Biochemist: The target is a Bet v1-like protein from leotiomyceta, and the binder is an antibody Fv.

Target sequence: MDSASASANRVTGVGWNVNPIEHPMTAAWSLPIEDSEFRSLIRGFQPEAMEDRWMCCTDGPDQQGSIVVHIYRSWTRKEQFQLKAKALTVDGEAGGNGTSGAEITEIKWDRGSEPNEVAEPQAKDLAAMVCRYVLGCKLEAWP

Starting binder: VH: QVQLQESGPGLVKPSETLSLTCTVSGFSYSDYFDHWVRQAPGKGLEWLGVIASNGKTEYNTPFTSRLTISVDTSKNQFSLKLSSVTAADTAVYYCAREDLSEEMHWGQGTLVTVSS VL: EIVLTQSPDFQSVTPKEKVTITCRASQSVRKFLHWYQQKPDQSPKLLIKHASELLSGIPSRFSGSGSGTDFTLTINSLEAEDAATYYCQQVAKHRITFGQGTKLEIK

Predicted complex (target, then binder):
Amino acid sequence: MDSASASANRVTGVGWNVNPIEHPMTAAWSLPIEDSEFRSLIRGFQPEAMEDRWMCCTDGPDQQGSIVVHIYRSWTRKEQFQLKAKALTVDGEAGGNGTSGAEITEIKWDRGSEPNEVAEPQAKDLAAMVCRYVLGCKLEAWP
Amino acid sequence: QVQLQESGPGLVKPSETLSLTCTVSGFSYSDYFDHWVRQAPGKGLEWLGVIASNGKTEYNTPFTSRLTISVDTSKNQFSLKLSSVTAADTAVYYCAREDLSEEMHWGQGTLVTVSS
Amino acid sequence: EIVLTQSPDFQSVTPKEKVTITCRASQSVRKFLHWYQQKPDQSPKLLIKHASELLSGIPSRFSGSGSGTDFTLTINSLEAEDAATYYCQQVAKHRITFGQGTKLEIK
Repeated sequence: MDSASASANRVTGVGWNVNPIEHPMTAAWSLPIEDSEFRSLIRGFQPEAMEDRWMCCTDGPDQQGSIVVHIYRSWTRKEQFQLKAKALTVDGEAGGNGTSGAEITEIKWDRGSEPNEVAEPQAKDLAAMVCRYVLGCKLEAWP
Repeated sequence: QVQLQESGPGLVKPSETLSLTCTVSGFSYSDYFDHWVRQAPGKGLEWLGVIASNGKTEYNTPFTSRLTISVDTSKNQFSLKLSSVTAADTAVYYCAREDLSEEMHWGQGTLVTVSS
Repeated sequence: EIVLTQSPDFQSVTPKEKVTITCRASQSVRKFLHWYQQKPDQSPKLLIKHASELLSGIPSRFSGSGSGTDFTLTINSLEAEDAATYYCQQVAKHRITFGQGTKLEIK
């Protein structure tokens, strides 16, 4: 993984006055992604103006290769999603399970309020849309 | 199912203020963008402005001196006030809510006629 | 302001034929372009979002393509019920804009 390139262009979120997810809900997600997509998640997205609609920044990776992606609406500064992802390690042998990759392992979203709550499949579809159209991820393993 | 309904007077006298309210039901997201769009008879769609769920607004340039859009999140309503109307403001007025997937949910529209 | 120019303004079409409508943006909107159908006395109905994503419940004869400044809506085998006015809409900016519309009529 070319972490030097991701670090050079990385969005930090410094100075963003953001609000947390109001009614958080968490679910597991086993979504394989390519190394290039993992680097795109780390890079994030800096809006140039309010009309860009989204802003994203990422904590990590930690020592285990784990990251937390924060996805905000740029106009409202409200956090809409958190995605946990981790780099996948090869087994103890070079070329064991092949090329290194990554996996999105968890989603957190705003469930809203009764009676019109946001369901897990709906939240995953929306987060996938942001990853695809804003962060440049293909997410081929997600329909 | 998301539903939007415009309400307000269908007839407004010249120089007075056009006032409409949109009531939203069946909507799940806590973050959204509420638009007003109008369509004069036989003409195309004209965007008037938008208000975010946090109250931030953007208005179409010709309307900036006459237009106020507001939102009441506790009532799931947003409103339009257009001052100093003339016959040129006669149109069907649509409210629409943009969700997080960028899908627009439209009301049925309400005809407002500006006439003495 | 992002200006959207549709072509043609009007087209008279025989059922079962293929119809192509274009939308050109004055500056890049990437994939942030929607297509609507509007029938008389009805509100606009979203057909396609993000240039090519067909909404649930919309017949598969509708498709969209394009990116940047040039976009196409295609109706592959026209049905009588497709007679309507079609609008493109950009959502790259919160200041949304619409094309001038394309009216399709049945011959």

What is the site like?

Structural biologist: It spans strands, loops and a helical patch, mixing charged and aromatic side chains. All structures and binding outcomes here are computed, and only experiments could confirm them. H: and L: mark the binder's heavy and light chains, each numbered sequentially; unprefixed residues are the target's.

Biochemist: How does L:H94N compare with the starting binder in affinity?

Structural biologist: It is predicted to outperform it. In CDR-L3, L:His94 only rests against Trp75. Asparagine keeps that contact, pairs its backbone with Glu51's and hydrogen-bonds to Arg53, probably fitting this polar loop better. This becomes the parent sequence, the best so far, on which the next trial builds.

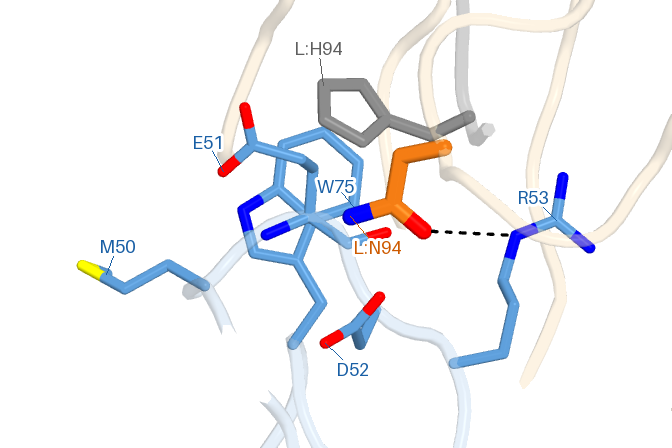
L:H94N, with the old side chain gray, the new one orange, and target residues including Glu51, Arg53 and Trp75 blue. Dashes in these pictures mark polar contacts in a single prediction; the discussion ignores those that don't recur across predictions.

Biochemist: What would you anticipate from H:D31Y?

Structural biologist: A decline in predicted binding. H:Asp31, in CDR-H1, lies against Arg73 and Lys78 and hydrogen-bonds to Thr76 and Gln80. Tyrosine bonds to Glu22 but gives up both original bonds and the Arg73 contact, apparently a poor trade.

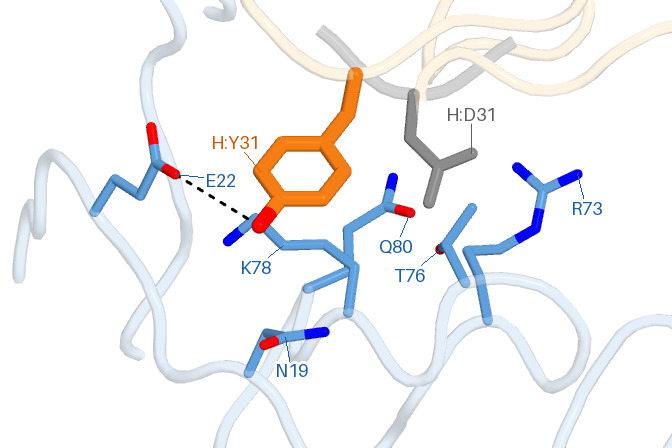
H:D31Y with Glu22, Arg73, Thr76, Lys78 and Gln80.

Biochemist: How does H:D31L alter recognition?

Structural biologist: Modelled recognition worsens sharply. Leucine touches Arg73, Thr76 and Gln80, but its side chain cannot hydrogen-bond. Both replacements suggest that this basic, polar patch prefers a small carboxylate, and H:Asp31 stays.

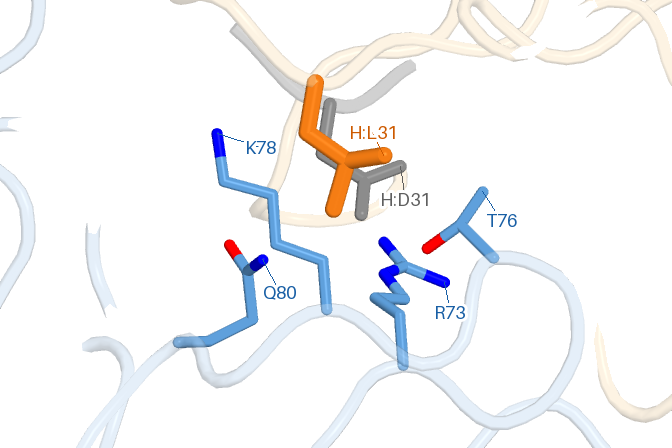
H:D31L with Arg73, Thr76, Lys78 and Gln80.

Biochemist: Is L:A92K an upgrade over the parent sequence?

Structural biologist: Yes, a predicted upgrade. L:Ala92 only grazes the target's acidic loop, whereas lysine reaches from CDR-L3 to form salt bridges with Glu48 and Asp52. These seem to outweigh losing L:Asn94's bond to Arg53 and L:Lys93's contact with Glu51. The edit is carried forward.

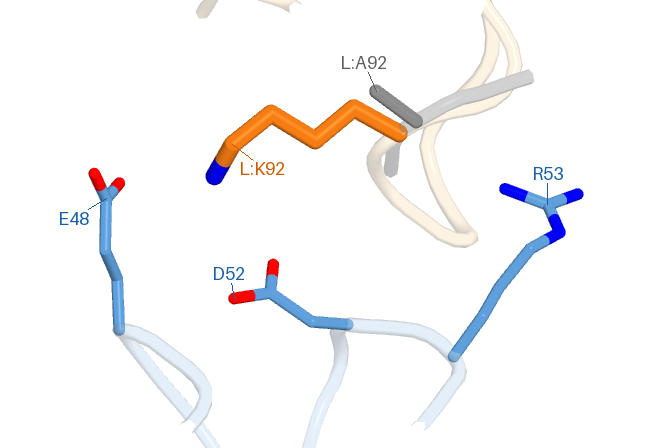
L:A92K with Glu48, Asp52 and Arg53.

Biochemist: How does the reversion L:N94H compare with this parent sequence?

Structural biologist: Its computed affinity falls short. Histidine keeps the backbone pairing with Glu51 and bonds to Arg53, but loses asparagine's packing against Glu51 and its side-chain bond to that residue's backbone. That closer grip may be what matters, and asparagine remains.

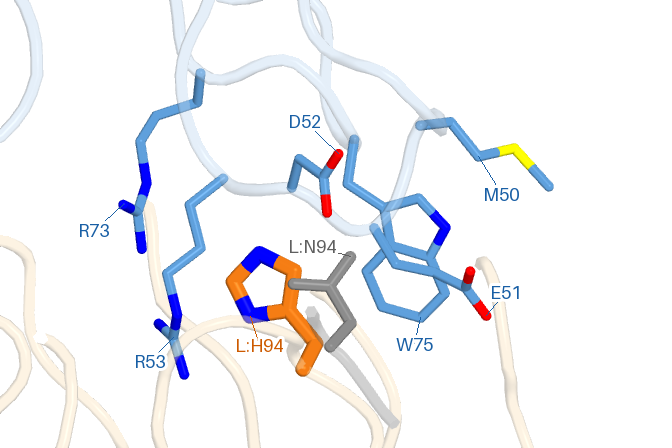
L:N94H with Glu51, Arg53 and Trp75.

Biochemist: What do you expect from L:K31Q?

Structural biologist: Essentially no change in predicted binding. Either side chain leans from CDR-L1 onto Tyr133, so the charge appears dispensable. The parent sequence keeps lysine.

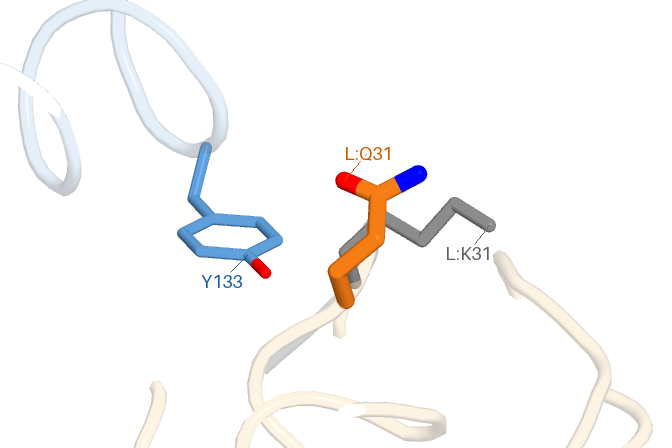
L:K31Q with Tyr133.

Biochemist: Does H:S28T change how the binder recognises the target?

Structural biologist: Modelled recognition is about the same. Serine and threonine both sit against Asn116 from CDR-H1, and the extra methyl finds no new partner. Serine stays.

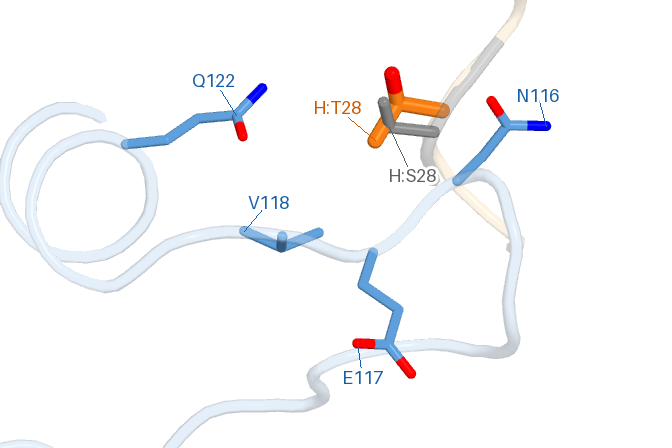
H:S28T with Asn116, Glu117, Val118 and Gln122.

Biochemist: Is L:H50W an upgrade?

Structural biologist: No, it is predicted to be a sideways move and is not kept. In CDR-L2, tryptophan covers Met129 and Tyr133 as histidine does, while L:Phe32 loses contact with Tyr133. The larger ring may merely redistribute packing on this helix.

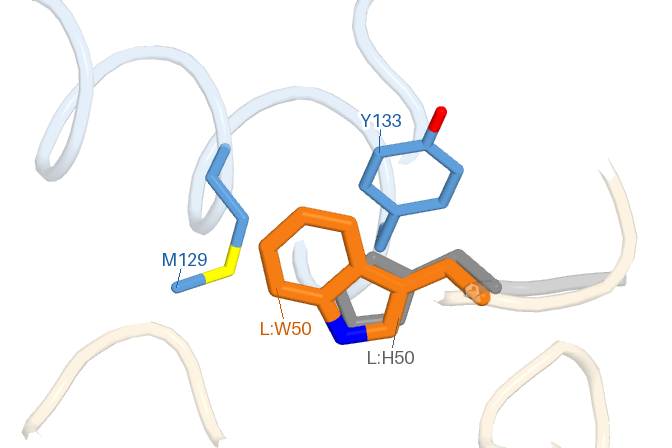
L:H50W with Met129 and Tyr133.

Biochemist: How does L:N94L compare in affinity?

Structural biologist: It is predicted to fall short of the parent sequence. Leucine retains the backbone pairing and touches Glu51 and Trp75 but, like histidine, lacks the side-chain bond to Glu51's backbone, which suggests that bond is useful. H:Val50 and H:Ala52 also lose contact with Trp75.

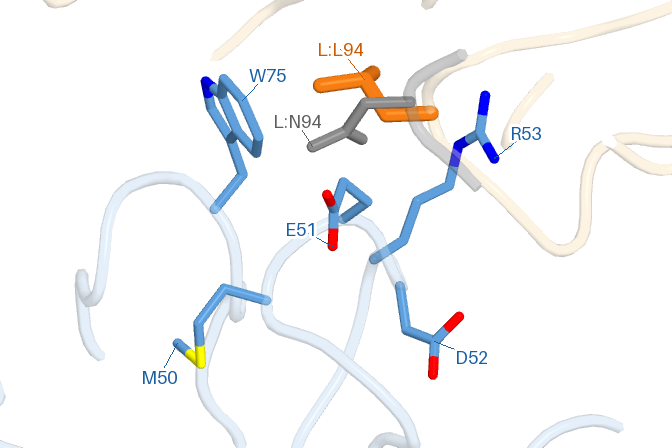
L:N94L with Glu51, Arg53 and Trp75.

Biochemist: What outcome would you anticipate for H:N54D?

Structural biologist: Essentially unchanged computed binding. Both residues rest on Thr76 from CDR-H2. Elsewhere, H:Asp31 gains a salt bridge to Arg73 but loses packing on Gln80, and H:Lys56 loses its bond to Trp75's backbone. These shifts may cancel; asparagine stays.

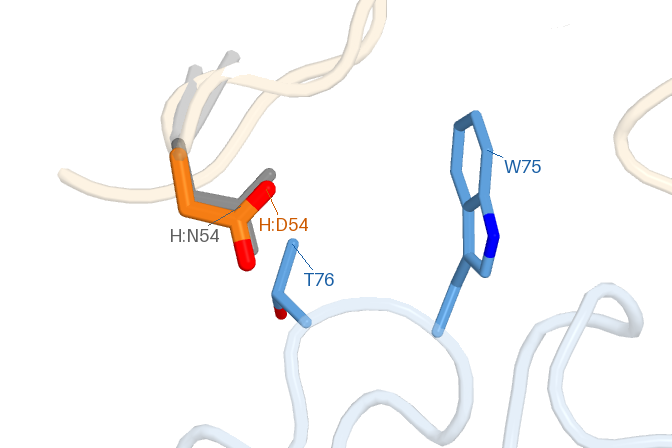
H:N54D with Trp75 and Thr76.

Biochemist: How does H:S28R affect recognition?

Structural biologist: Predicted recognition hardly changes. Arginine keeps serine's Asn116 contact, reaches Val118, and hydrogen-bonds to Gln122 and Glu117's backbone. Ordering and desolvating a long, charged side chain may cost what those contacts return. The edit is not kept.

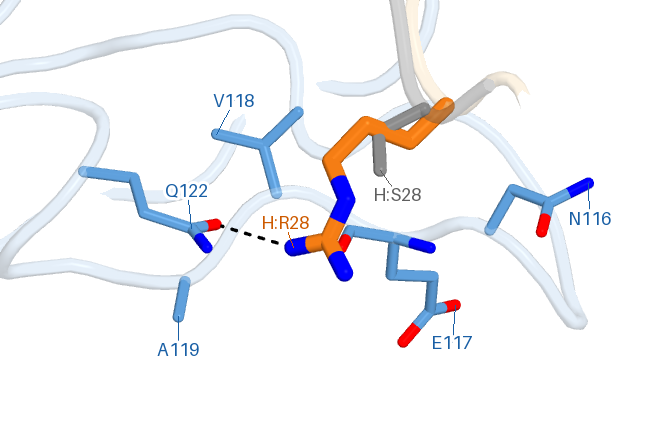
H:S28R with Asn116, Glu117, Val118 and Gln122.

Biochemist: Is H:S30D an upgrade for binding?

Structural biologist: Yes, it is a predicted upgrade and joins the parent sequence. Local contacts don't explain it: serine hydrogen-bonds to Lys78, while aspartate only brushes Lys78, Gly112 and Ser113. CDR-H1 may settle differently, since H:Phe27 now touches Asn116, H:Ser28 trades packing there for a backbone hydrogen bond, and H:Asp31 forms a salt bridge with Arg73.

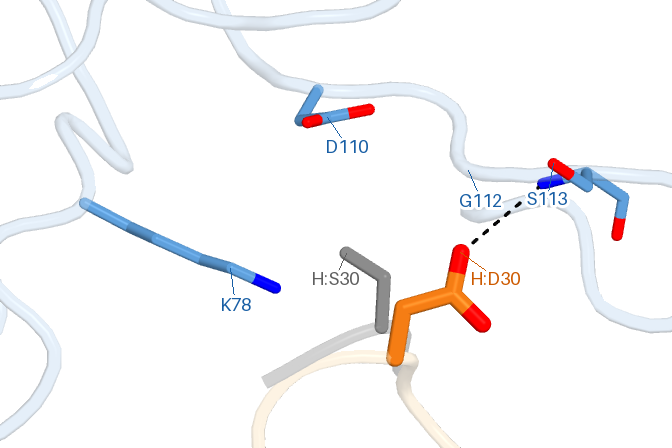
H:S30D with Lys78, Asp110, Gly112 and Ser113.

Biochemist: How does H:S53L compare with that parent sequence?

Structural biologist: It falls short in predicted affinity. In CDR-H2, serine skims Thr76, and leucine finds no lasting partner. The harm may be indirect: H:Asp31, H:Phe33 and H:Val50 lose packing on Thr76, Arg73 and Trp75 respectively, and H:Asp30 gains a bridge to Lys78 but nears the like-charged Asp110.

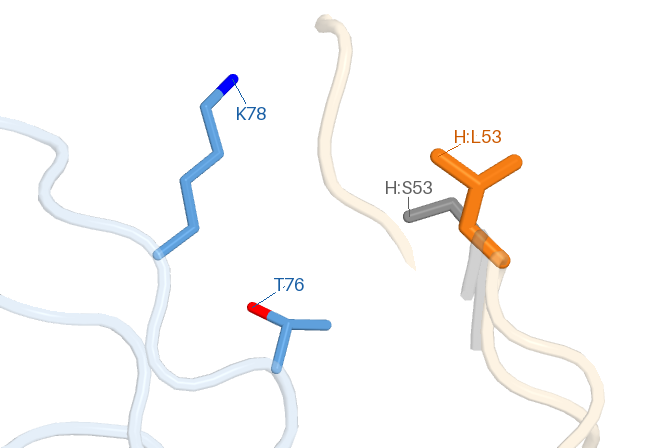
H:S53L with Thr76 and Lys78.

Biochemist: What would you expect of H:D30P?

Structural biologist: Essentially no change in modelled binding. Proline replaces aspartate's glancing contacts with packing on Val118, while H:Asp31 shifts its packing from Thr76 to Gln80. A negative charge therefore seems unnecessary here, though aspartate stays.

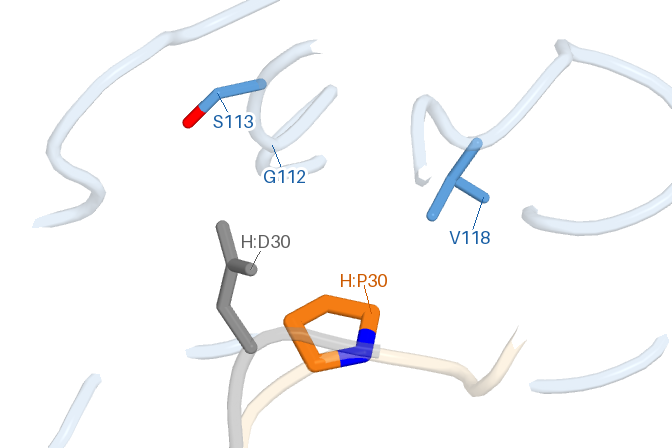
H:D30P with Gly112, Ser113 and Val118.

Biochemist: What does H:F33E do to recognition?

Structural biologist: Predicted recognition becomes far worse. This CDR-H1 phenylalanine lies against Arg53, Arg73 and Trp75. Glutamate forms salt bridges with both arginines and still touches Trp75, but those probably cannot repay burying a charge and removing the ring's broad face. H:Phe27 and H:Ser28 also let go of Asn116.

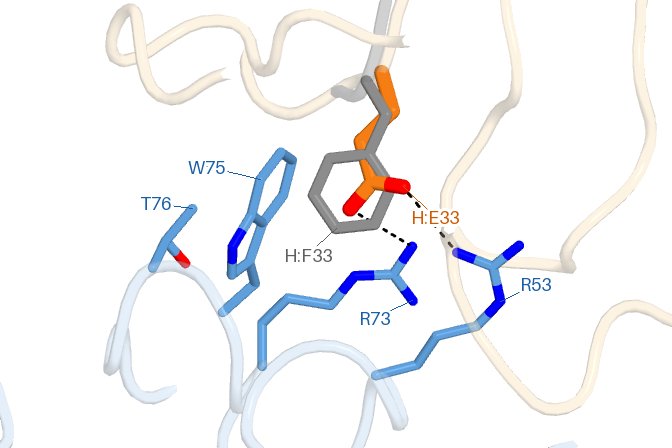
H:F33E with Arg53, Arg73, Trp75 and Thr76.

Biochemist: Is L:K31S an upgrade?

Structural biologist: No, the prediction is a sideways move, so lysine stays. Serine scarcely reaches Tyr133, where lysine packs. Together with the glutamine trial, this suggests the contact contributes little.

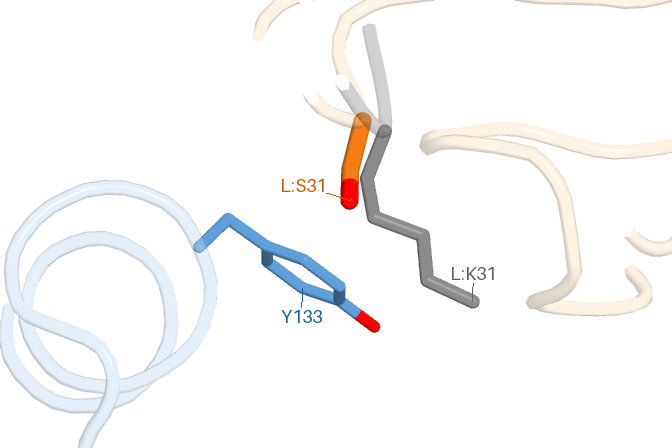
L:K31S with Tyr133.

Biochemist: How does L:R30K compare with the parent sequence?

Structural biologist: Its predicted affinity falls short. L:Arg30, in CDR-L1, hydrogen-bonds to the backbones of Tyr133 and Val134; lysine loses both bonds and only grazes Phe45. Charge alone apparently cannot replace arginine's reach and branched set of donors.

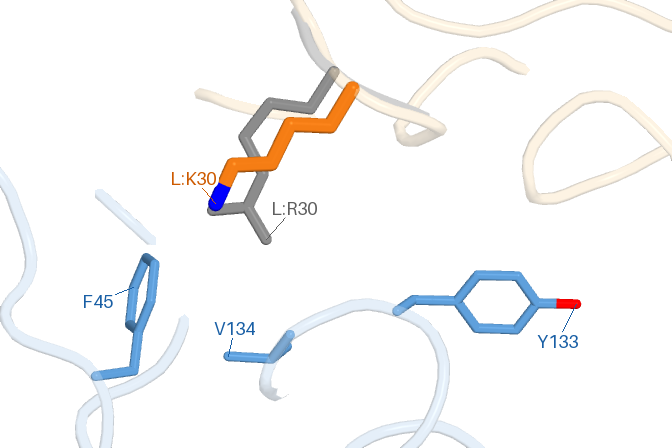
L:R30K with Phe45, Tyr133 and Val134.

Biochemist: Which design is best overall?

Structural biologist: The one carrying L:H94N, L:A92K and H:S30D. It is predicted to bind far better than the start, with a confidently modelled interface.

Final binder: VH: QVQLQESGPGLVKPSETLSLTCTVSGFSYDDYFDHWVRQAPGKGLEWLGVIASNGKTEYNTPFTSRLTISVDTSKNQFSLKLSSVTAADTAVYYCAREDLSEEMHWGQGTLVTVSS VL: EIVLTQSPDFQSVTPKEKVTITCRASQSVRKFLHWYQQKPDQSPKLLIKHASELLSGIPSRFSGSGSGTDFTLTINSLEAEDAATYYCQQVKKNRITFGQGTKLEIK

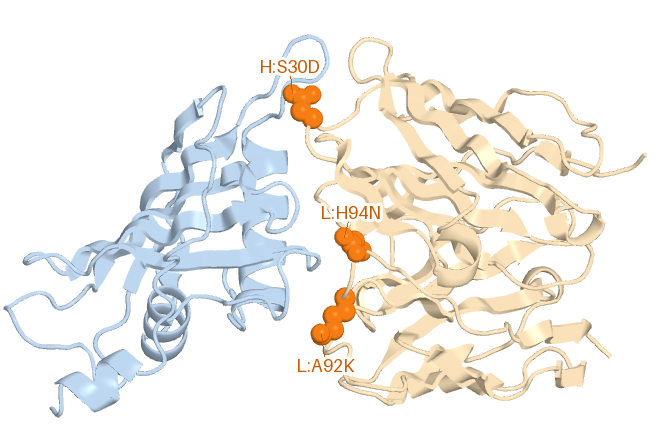
The whole final complex, with the target pale blue, the binder pale orange and side chains that differ from the start as orange spheres.

Biochemist: What does this target want from a binder?

Structural biologist: The predictions favor an aromatic ring at H:33 against Arg53, Arg73 and Trp75, and a small carboxylate at H:31 for Arg73, Thr76 and Gln80. At the acidic loop they favor lysine at L:92, reaching Glu48, and asparagine at L:94, bonding to Glu51's backbone. At the helix they favor arginine at L:30, with either histidine or tryptophan at L:50. Aspartate or proline suits H:30, while H:28, H:54 and L:31 tolerate the edits tried without gain.

They disfavor hydrophobic replacements at H:31, H:53 and L:94, histidine at L:94, lysine at L:30, and trading the H:33 ring for a carboxylate, even one that makes new salt bridges.